A single arginine stood out in this binding site, set on a strand among the aromatic side chains of a surface-adhesin protein E-like domain-containing protein from Nitrosospira. The designs aimed at it were helical minibinders of 77 residues. None was made or assayed, so every structure and binding effect here is a prediction.

Target sequence: MRYLAAMLIAIFSASSSAEWVQFALGTTGPAYYDKDRIKDLGKGVISVWEKFVITDDLLKKSIAMDPSFKDYRYTVTRGNINCNEHKFARTAMYAYSTNRSPFFSYSYTEKDIEYIDIVPHSMGEELMRLLCPKK

Starting binder: MIEEFIKSMKFYMKKGMSPIKAFIFTIIEESENFSKEDRDELKDLADEIMENFDVSEEEAEKINEIVREFVELLEKQ

The two are predicted to dock like this:
Amino acid sequence: MRYLAAMLIAIFSASSSAEWVQFALGTTGPAYYDKDRIKDLGKGVISVWEKFVITDDLLKKSIAMDPSFKDYRYTVTRGNINCNEHKFARTAMYAYSTNRSPFFSYSYTEKDIEYIDIVPHSMGEELMRLLCPKK
Amino acid sequence: MIEEFIKSMKFYMKKGMSPIKAFIFTIIEESENFSKEDRDELKDLADEIMENFDVSEEEAEKINEIVREFVELLEKQ
């Protein structure tokens, strides 16, 4: 009876958290991508959503610099990986709190979108390696 | 690398962020493109920010503290 209830709870918990896959633990904290929202844009370009959760230490320092960070917790970005040229461009940014306040968001226009080289041995290179076709 | 960091800060400031907010969001997002090989360039980042933006001496010192810790963490990778 106790084992059956634990199994049911584990099943529901796993289902609720399957969306974000951690791909790195960086200097600012863990980074995730959304495995369910990867889109092929053609010409070797894919669209991916990432989440960056900052460490408690960086959060404390951020609040000390600007108190408006008091409720901030994580940033979600949308970006394009050009798998052929090994370049990346950010296309949207959303900053979230636990209570959704304060909330910051920016959607990039085509004029604002800028591709940059993906740096060797970076977290961005790891994401490209994970998500880009091998052929 | 510093050039792309400064560009990102300018972008956020055009959208209405203060230099401090722009710095915090930029370092979170640009850390994805940093590597161990960027350590020496990153040590100059605080000075480059002071040259490009109007930040107080106190703000600049806190930025430098964050950058130093960032460089240290990159060295451990």

All edits were to the binder. Each candidate was built from, and compared with, the parent sequence, meaning the best design up to that point.

## Candidate 1: K15W

K15W, in helix 1, reduced predicted binding. The lysine had rested against target Y106, and the tryptophan did the same without finding another partner. Binder K14 gained a salt bridge to target D112, so the contacts did not explain the drop. The parent sequence kept its lysine.

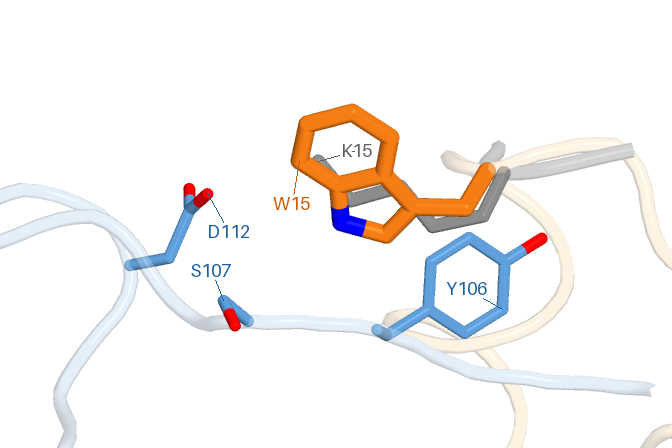
K15W near target Y106, S107 and D112, with the old side chain gray, the new one orange and target residues blue. Here and below, any dashes link polar atoms that lie close in one sampled model; some don't hold up in repeat predictions, and the text doesn't count them.

## Candidate 2: I63W

With I63W in helix 4, predicted binding was essentially unchanged. The isoleucine had only grazed target M65, and the tryptophan made no lasting contact with the target. Extra hydrophobic surface probably had little to offer this far from the interface, and the edit was not kept.

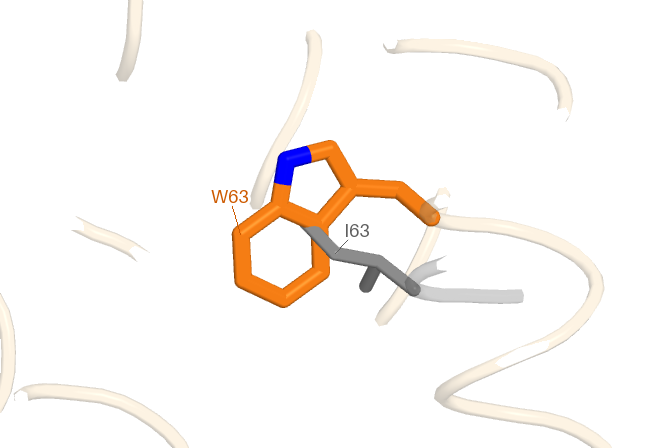
I63W, with the old binder laid onto the new pose and no target residue close enough to draw.

## Candidate 3: E32L

E32L, in helix 2, scored about level with the parent sequence. The glutamate had lain against target F52 and M123, close to the like charge of target E50. Leucine removed that repulsion and added target F23, while the backbone hydrogen bonds to target M123 and G124 persisted. Those bonds may have mattered more than the charge. E32 stayed.

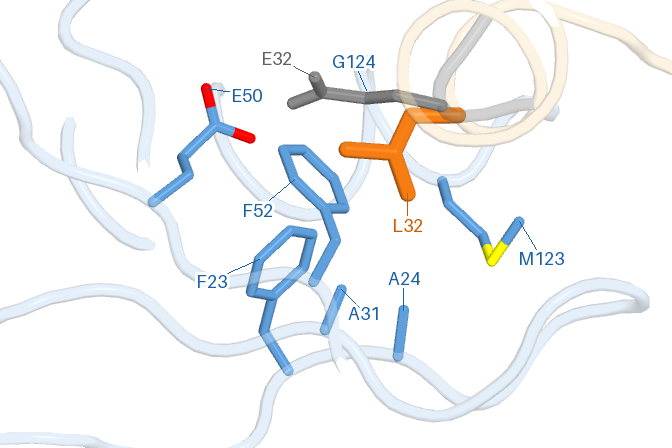
E32L among target F23, E50, F52, M123 and G124.

## Candidate 4: E29K and N33W

Together, E29K and N33W in helix 2 were expected to hurt binding. E29 had formed a salt bridge with the site's arginine, target R90, and lysine put a positive charge beside it instead. N33 had touched target V119, whereas tryptophan also spread over F88, I116, I118 and G124. The charge reversal plausibly outweighed that extra packing, but neither edit was tried alone. Both were dropped.

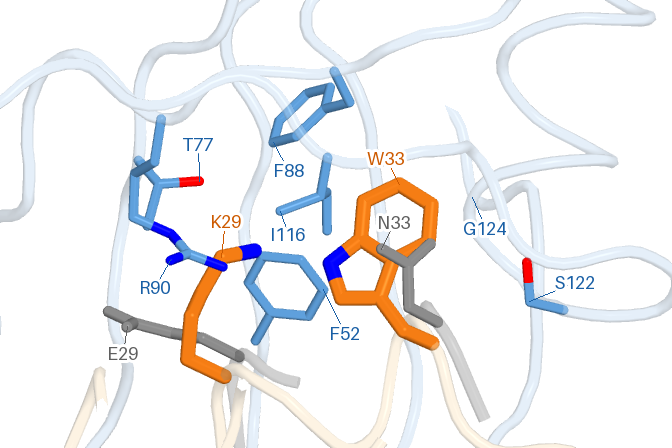
E29K and N33W with target F52, T77, F88, R90 and I116.

## Candidate 5: Y12F and F25M

Y12F in helix 1, paired with F25M in helix 2, improved predicted binding. Without its hydroxyl, residue 12 kept target M93 and added F104. The methionine kept target F69, gave up Y72, M93 and A95, and reached F103. Binder F11 and K21 also picked up target F104 and F103, respectively.

A less polar ring and a more flexible side chain may have let the binder settle against these adjacent phenylalanines, though the credit could not be divided. Both edits entered the parent sequence.

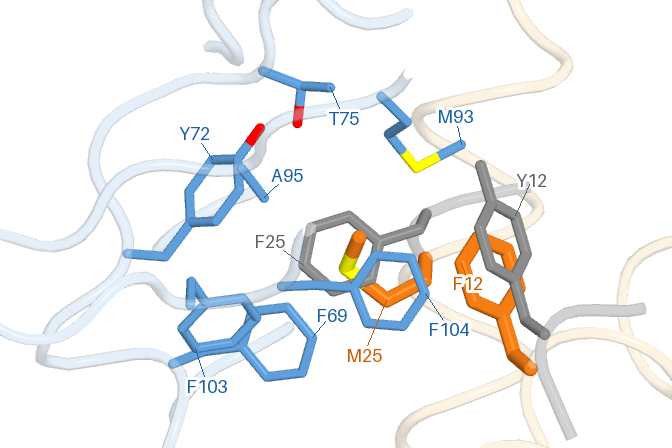
Y12F and F25M with target F69, Y72, M93, F103 and F104.

## Candidate 6: K62I

The helix 4 edit K62I scored far below the parent sequence. Both side chains touched target M65, but elsewhere binder I28 lost target I54 and binder I66 lost M65. A short, branched residue may have seated the helix differently from a long, flexible lysine, although the contacts hardly accounted for so large a drop. K62 was retained.

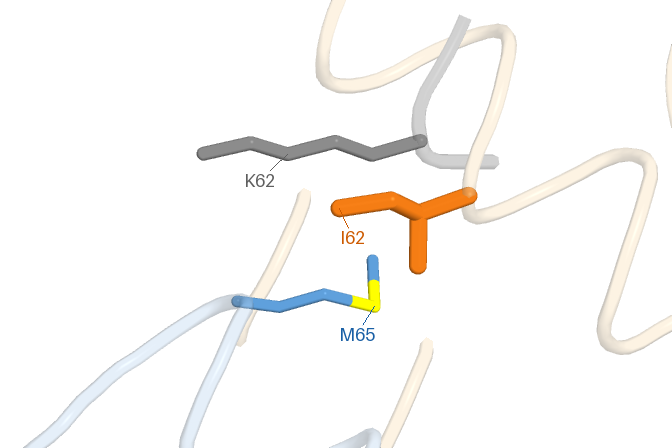
K62I beside target M65.

## Candidate 7: F11R and K21Q

Combining F11R in helix 1 with K21Q in helix 2 was expected to reduce affinity. F11 had covered target F104, Y106 and Y108, while arginine kept only Y108 and added D112. K21 had lain along target F69 and F103; glutamine traded F103 for D66 and a hydrogen bond to S68. Both edits exchanged aromatic partners for polar ones, which may have been the cost. Neither was kept.

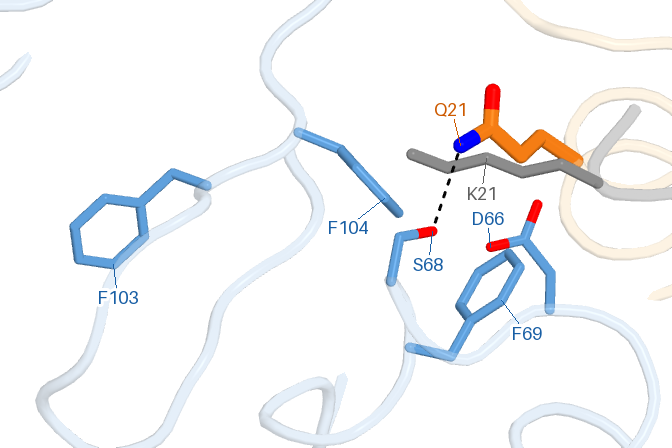
K21Q with target D66, S68, F69, F103 and F104.

## Candidate 8: K21Q and S35A

Predicted binding was reduced when K21Q was combined with S35A, in the loop after helix 2. Glutamine again bonded to target S68 and let go of F103, while alanine touched target H121 just as serine had. Binder M25 also lost target F103, and binder F11 lost F104. The recurring pattern cast suspicion on K21Q without isolating it, and both edits were discarded.

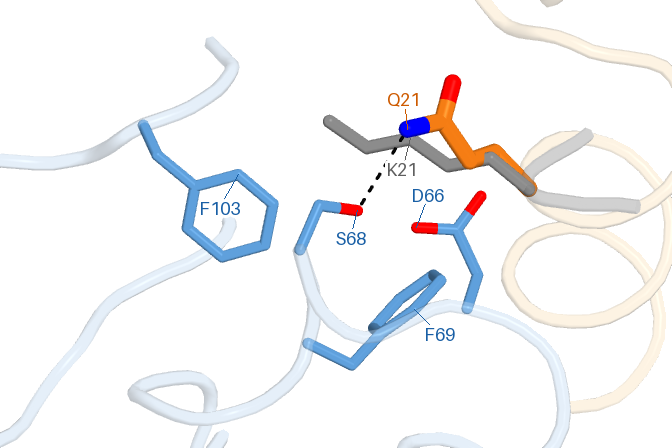
K21Q with target D66, S68, F69 and F103.

## Candidate 9: I24M

I24M, in helix 2, sharply reduced predicted binding. Isoleucine had sat against target S62, M65 and F69. Methionine kept them all and reached L58, though binder S31 lost its packing against target T28. The wider reach brought no benefit, perhaps because this spot suited a compact, branched side chain better than a long, flexible one. I24 stayed.

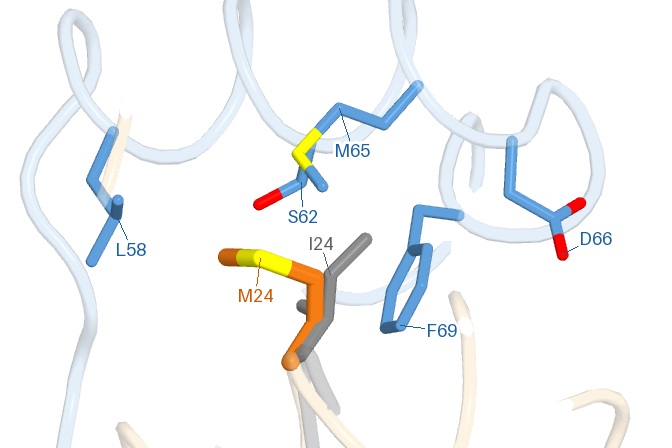
I24M among target L58, S62, M65 and F69.

## Candidate 10: F11I

F11I, in helix 1, was expected to hurt binding badly. Isoleucine held on to target Y106 and Y108 but missed F104, which the phenylalanine had reached. Binder K21 and M25 both lost target F103 as well. Hydrophobicity alone was apparently insufficient, and spanning this aromatic patch seemed to take a broad, flat ring. The parent sequence kept F11.

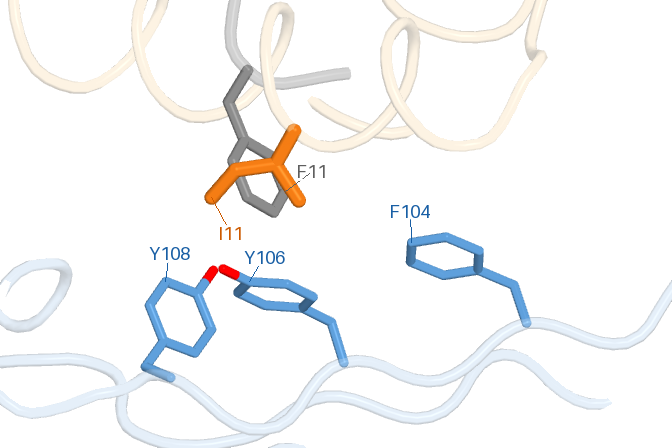
F11I against target F104, Y106 and Y108.

## Candidate 11: F70I

F70I, in helix 4, scored above the parent sequence. The ring had touched target T27 and T28, whereas isoleucine touched only T27. Binder I66 shifted from target M65 to L58. A smaller hydrophobic side chain may have fitted more comfortably beside the threonine loop, though the contacts gave no clear reason for the gain. The edit was carried forward alongside Y12F and F25M.

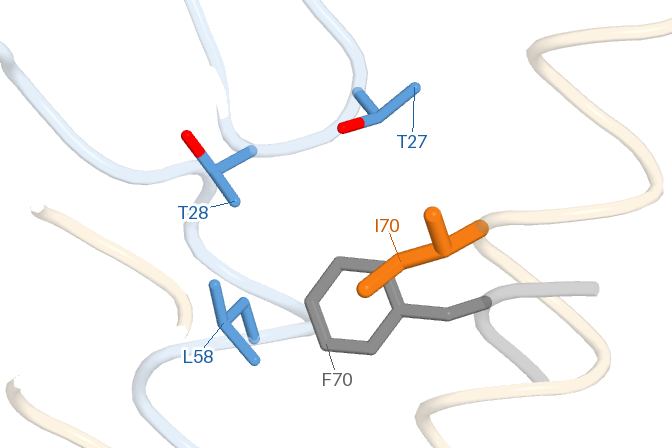
F70I near target T27, T28 and L58.

## Candidate 12: K15H

K15H, in helix 1, left predicted binding about the same. Histidine met target F104 and Y106, as lysine had in this parent sequence, and nothing shifted elsewhere. A full positive charge therefore seemed unnecessary, and the earlier tryptophan may simply have been too bulky. The edit was not adopted.

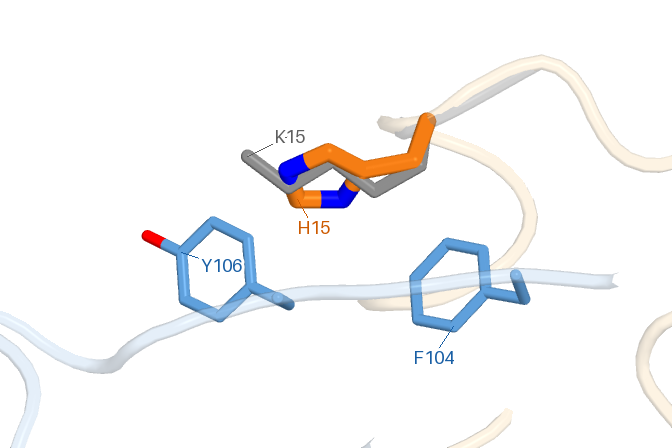
K15H beside target F104 and Y106.

## Candidate 13: E59V and E69Y

The helix 4 pair E59V and E69Y scored below the parent sequence. E59 had only brushed target M65, and valine had no stable partner. E69 had formed a salt bridge with target K61 while sitting near the like charge of D57. Tyrosine hydrogen-bonded to D57 and lay against L58 and K61, but gave up the bridge. That loss, or valine's weaker preference for helices, could have been responsible. Both glutamates stayed.

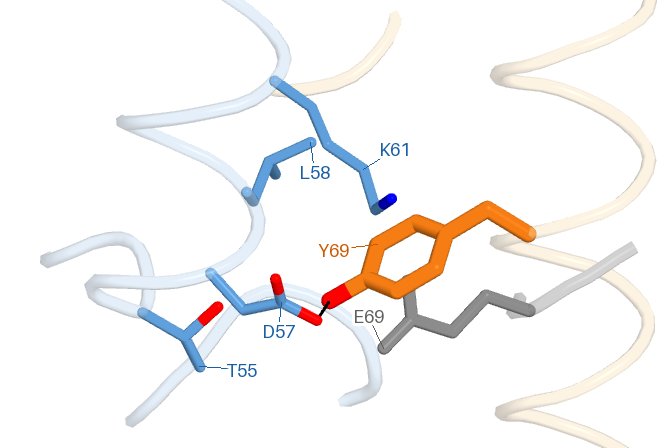
E69Y with target T55, D57, L58 and K61.

## Candidate 14: F12W

In helix 1, F12W was expected to reduce affinity greatly. Tryptophan kept the phenylalanine's partners, target M93 and F104, and added Y106. However, binder F11 and K15 both lost target F104, and binder K21 lost F103. The larger ring probably gained its contacts by displacing its neighbours, and it was not kept.

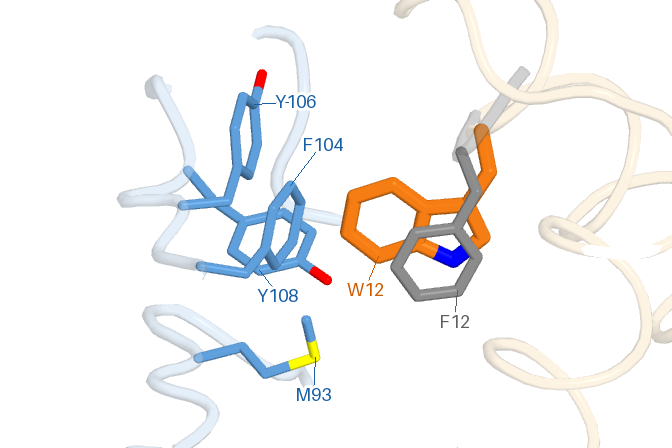
F12W among target M93, F104, Y106 and Y108.

## Candidate 15: F12L

Predicted binding was reduced by F12L at the same position. Leucine lost target M93 and F104 and touched Y106 instead, while binder F11 came away from target F104 and binder M25 from F103. Taken with the tryptophan result, this suggested a space best filled by a ring of phenylalanine's size. F12 remained.

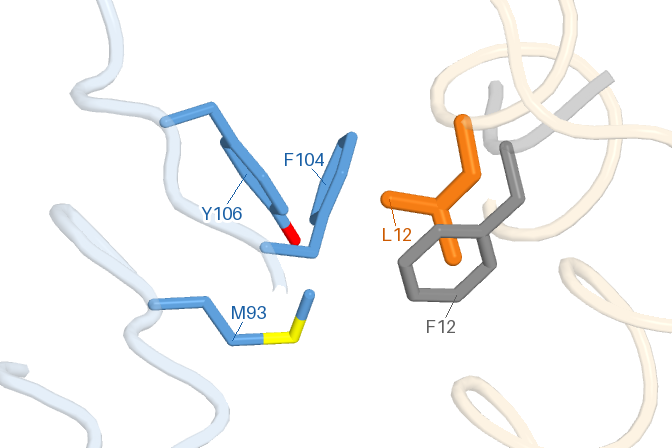
F12L with target M93, F104 and Y106.

## Candidate 16: E32I

E32I, in helix 2, was expected to hurt binding. Like the glutamate, isoleucine touched target F52 and M123 and kept the backbone bonds to M123 and G124. It also removed the repulsion with target E50 and added a backbone hydrogen bond to S122, so the contacts offered no explanation. Since leucine had been neutral in an earlier parent sequence, branching next to the backbone may have been the problem. The edit was dropped.

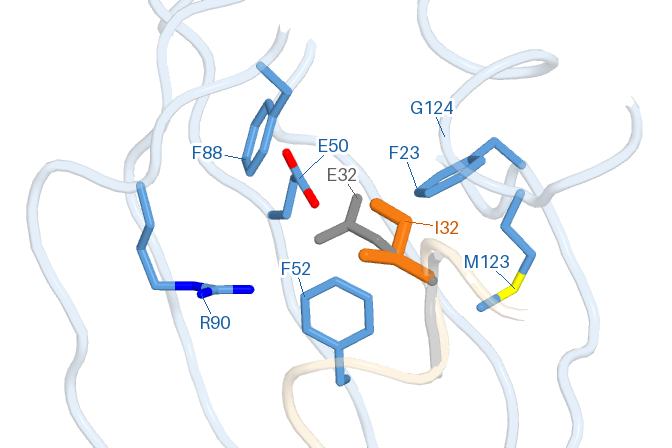
E32I among target F23, E50, F52, M123 and G124.

## Candidate 17: E30P

Placing E30P in helix 2 greatly reduced predicted binding. The glutamate had made only marginal contact with target R90 in this parent sequence. Proline touched target F52, but neighbouring binder S31 lost its hydrogen bond and packing with target T28. Proline cannot donate a backbone hydrogen bond, so it probably distorted this central binding helix. E30 was retained.

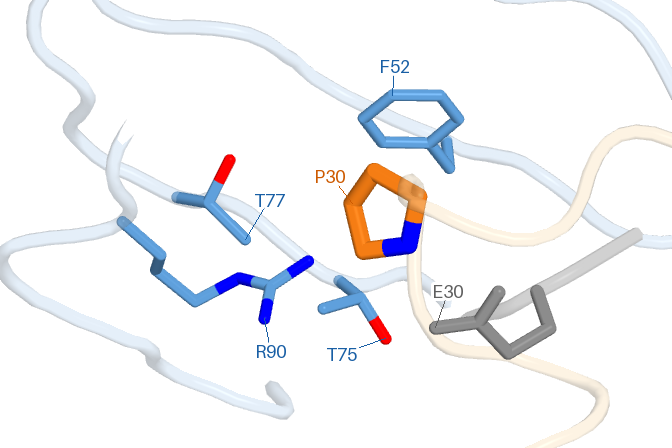
E30P near target F52, T75, T77 and R90, with the old binder laid onto the new pose.

## Candidate 18: E32D and I63P

E32D in helix 2 and I63P in helix 4 together scored far below the parent sequence. The shorter aspartate hydrogen-bonded to target T27 and T28, giving up F52 and the backbone bonds to M123 and G124. Binder S31 lost target T28 too. Proline, like isoleucine, only skimmed target M65, but could have bent its helix. Either edit might have done the damage, and neither was kept.

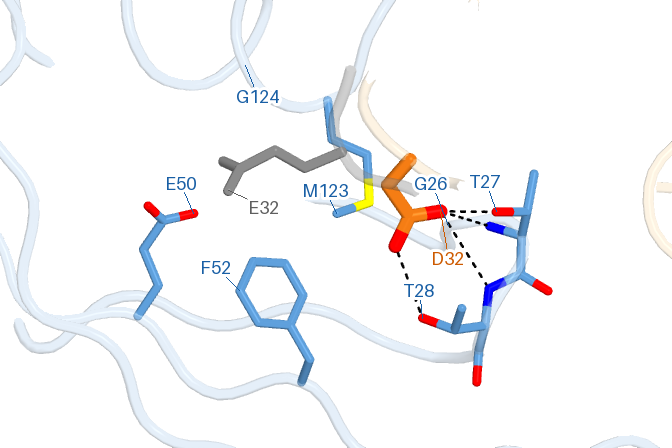
E32D with target T27, T28, F52, M123 and G124.

## Candidate 19: I24H

I24H, in helix 2, was expected to weaken affinity severely. Histidine kept the isoleucine's partners, target S62, M65 and F69, and added a hydrogen bond to S62. Meanwhile, binder F11 and K15 lost target F104, and binder M25 lost F103. As with methionine, the position seemed sensitive to shape, and a polar ring may have fitted poorly against M65 and F69. The edit was not kept.

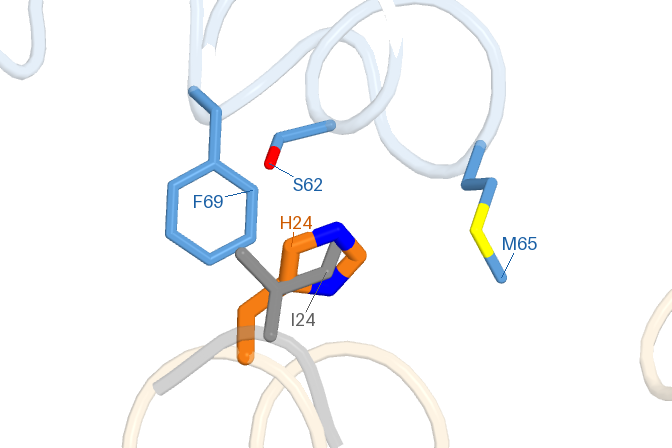
I24H against target S62, M65 and F69.

## What this target wanted

The best design was candidate 11, carrying Y12F, F25M and F70I. It scored far above the starting binder, and its interface was predicted with confidence.

Final binder: MIEEFIKSMKFFMKKGMSPIKAFIMTIIEESENFSKEDRDELKDLADEIMENFDVSEEEAEKINEIVREIVELLEKQ

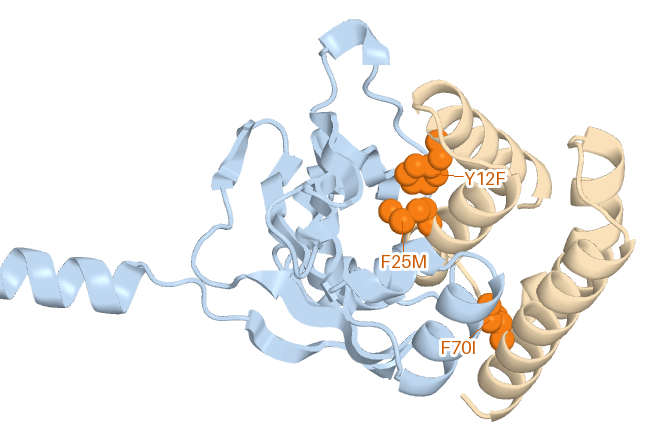
The final complex, with the target pale blue, the binder pale orange and the side chains that differ from the start as orange spheres.

The predictions favored a closely fitted hydrophobic interface. In helix 1, that meant phenylalanines at binder positions 11 and 12, covering target M93, F104, Y106 and Y108, with lysine or histidine at 15. In helix 2, it meant a compact isoleucine at 24 against target M65 and F69, with K21 and M25 reaching target F103, although those last two were never changed alone. In helix 4, the predictions preferred lysine at 62 beside target M65, and isoleucine over phenylalanine at 70 beside target T27.

Among polar contacts, the favored design kept binder E29 paired with target R90 and binder E69 with target K61, though neither bridge was tested in isolation. Binder position 32 accepted glutamate or leucine, with its backbone bonded to target M123 and G124.

The predictions argued against tryptophan at binder positions 12 and 15, aliphatic replacements for the helix 1 phenylalanines, methionine or histidine at 24, isoleucine at 32 or 62, and proline within the binding helices. Extra contacts at an edited residue were a poor guide on their own, especially when neighbouring residues lost their hold on target F103 and F104.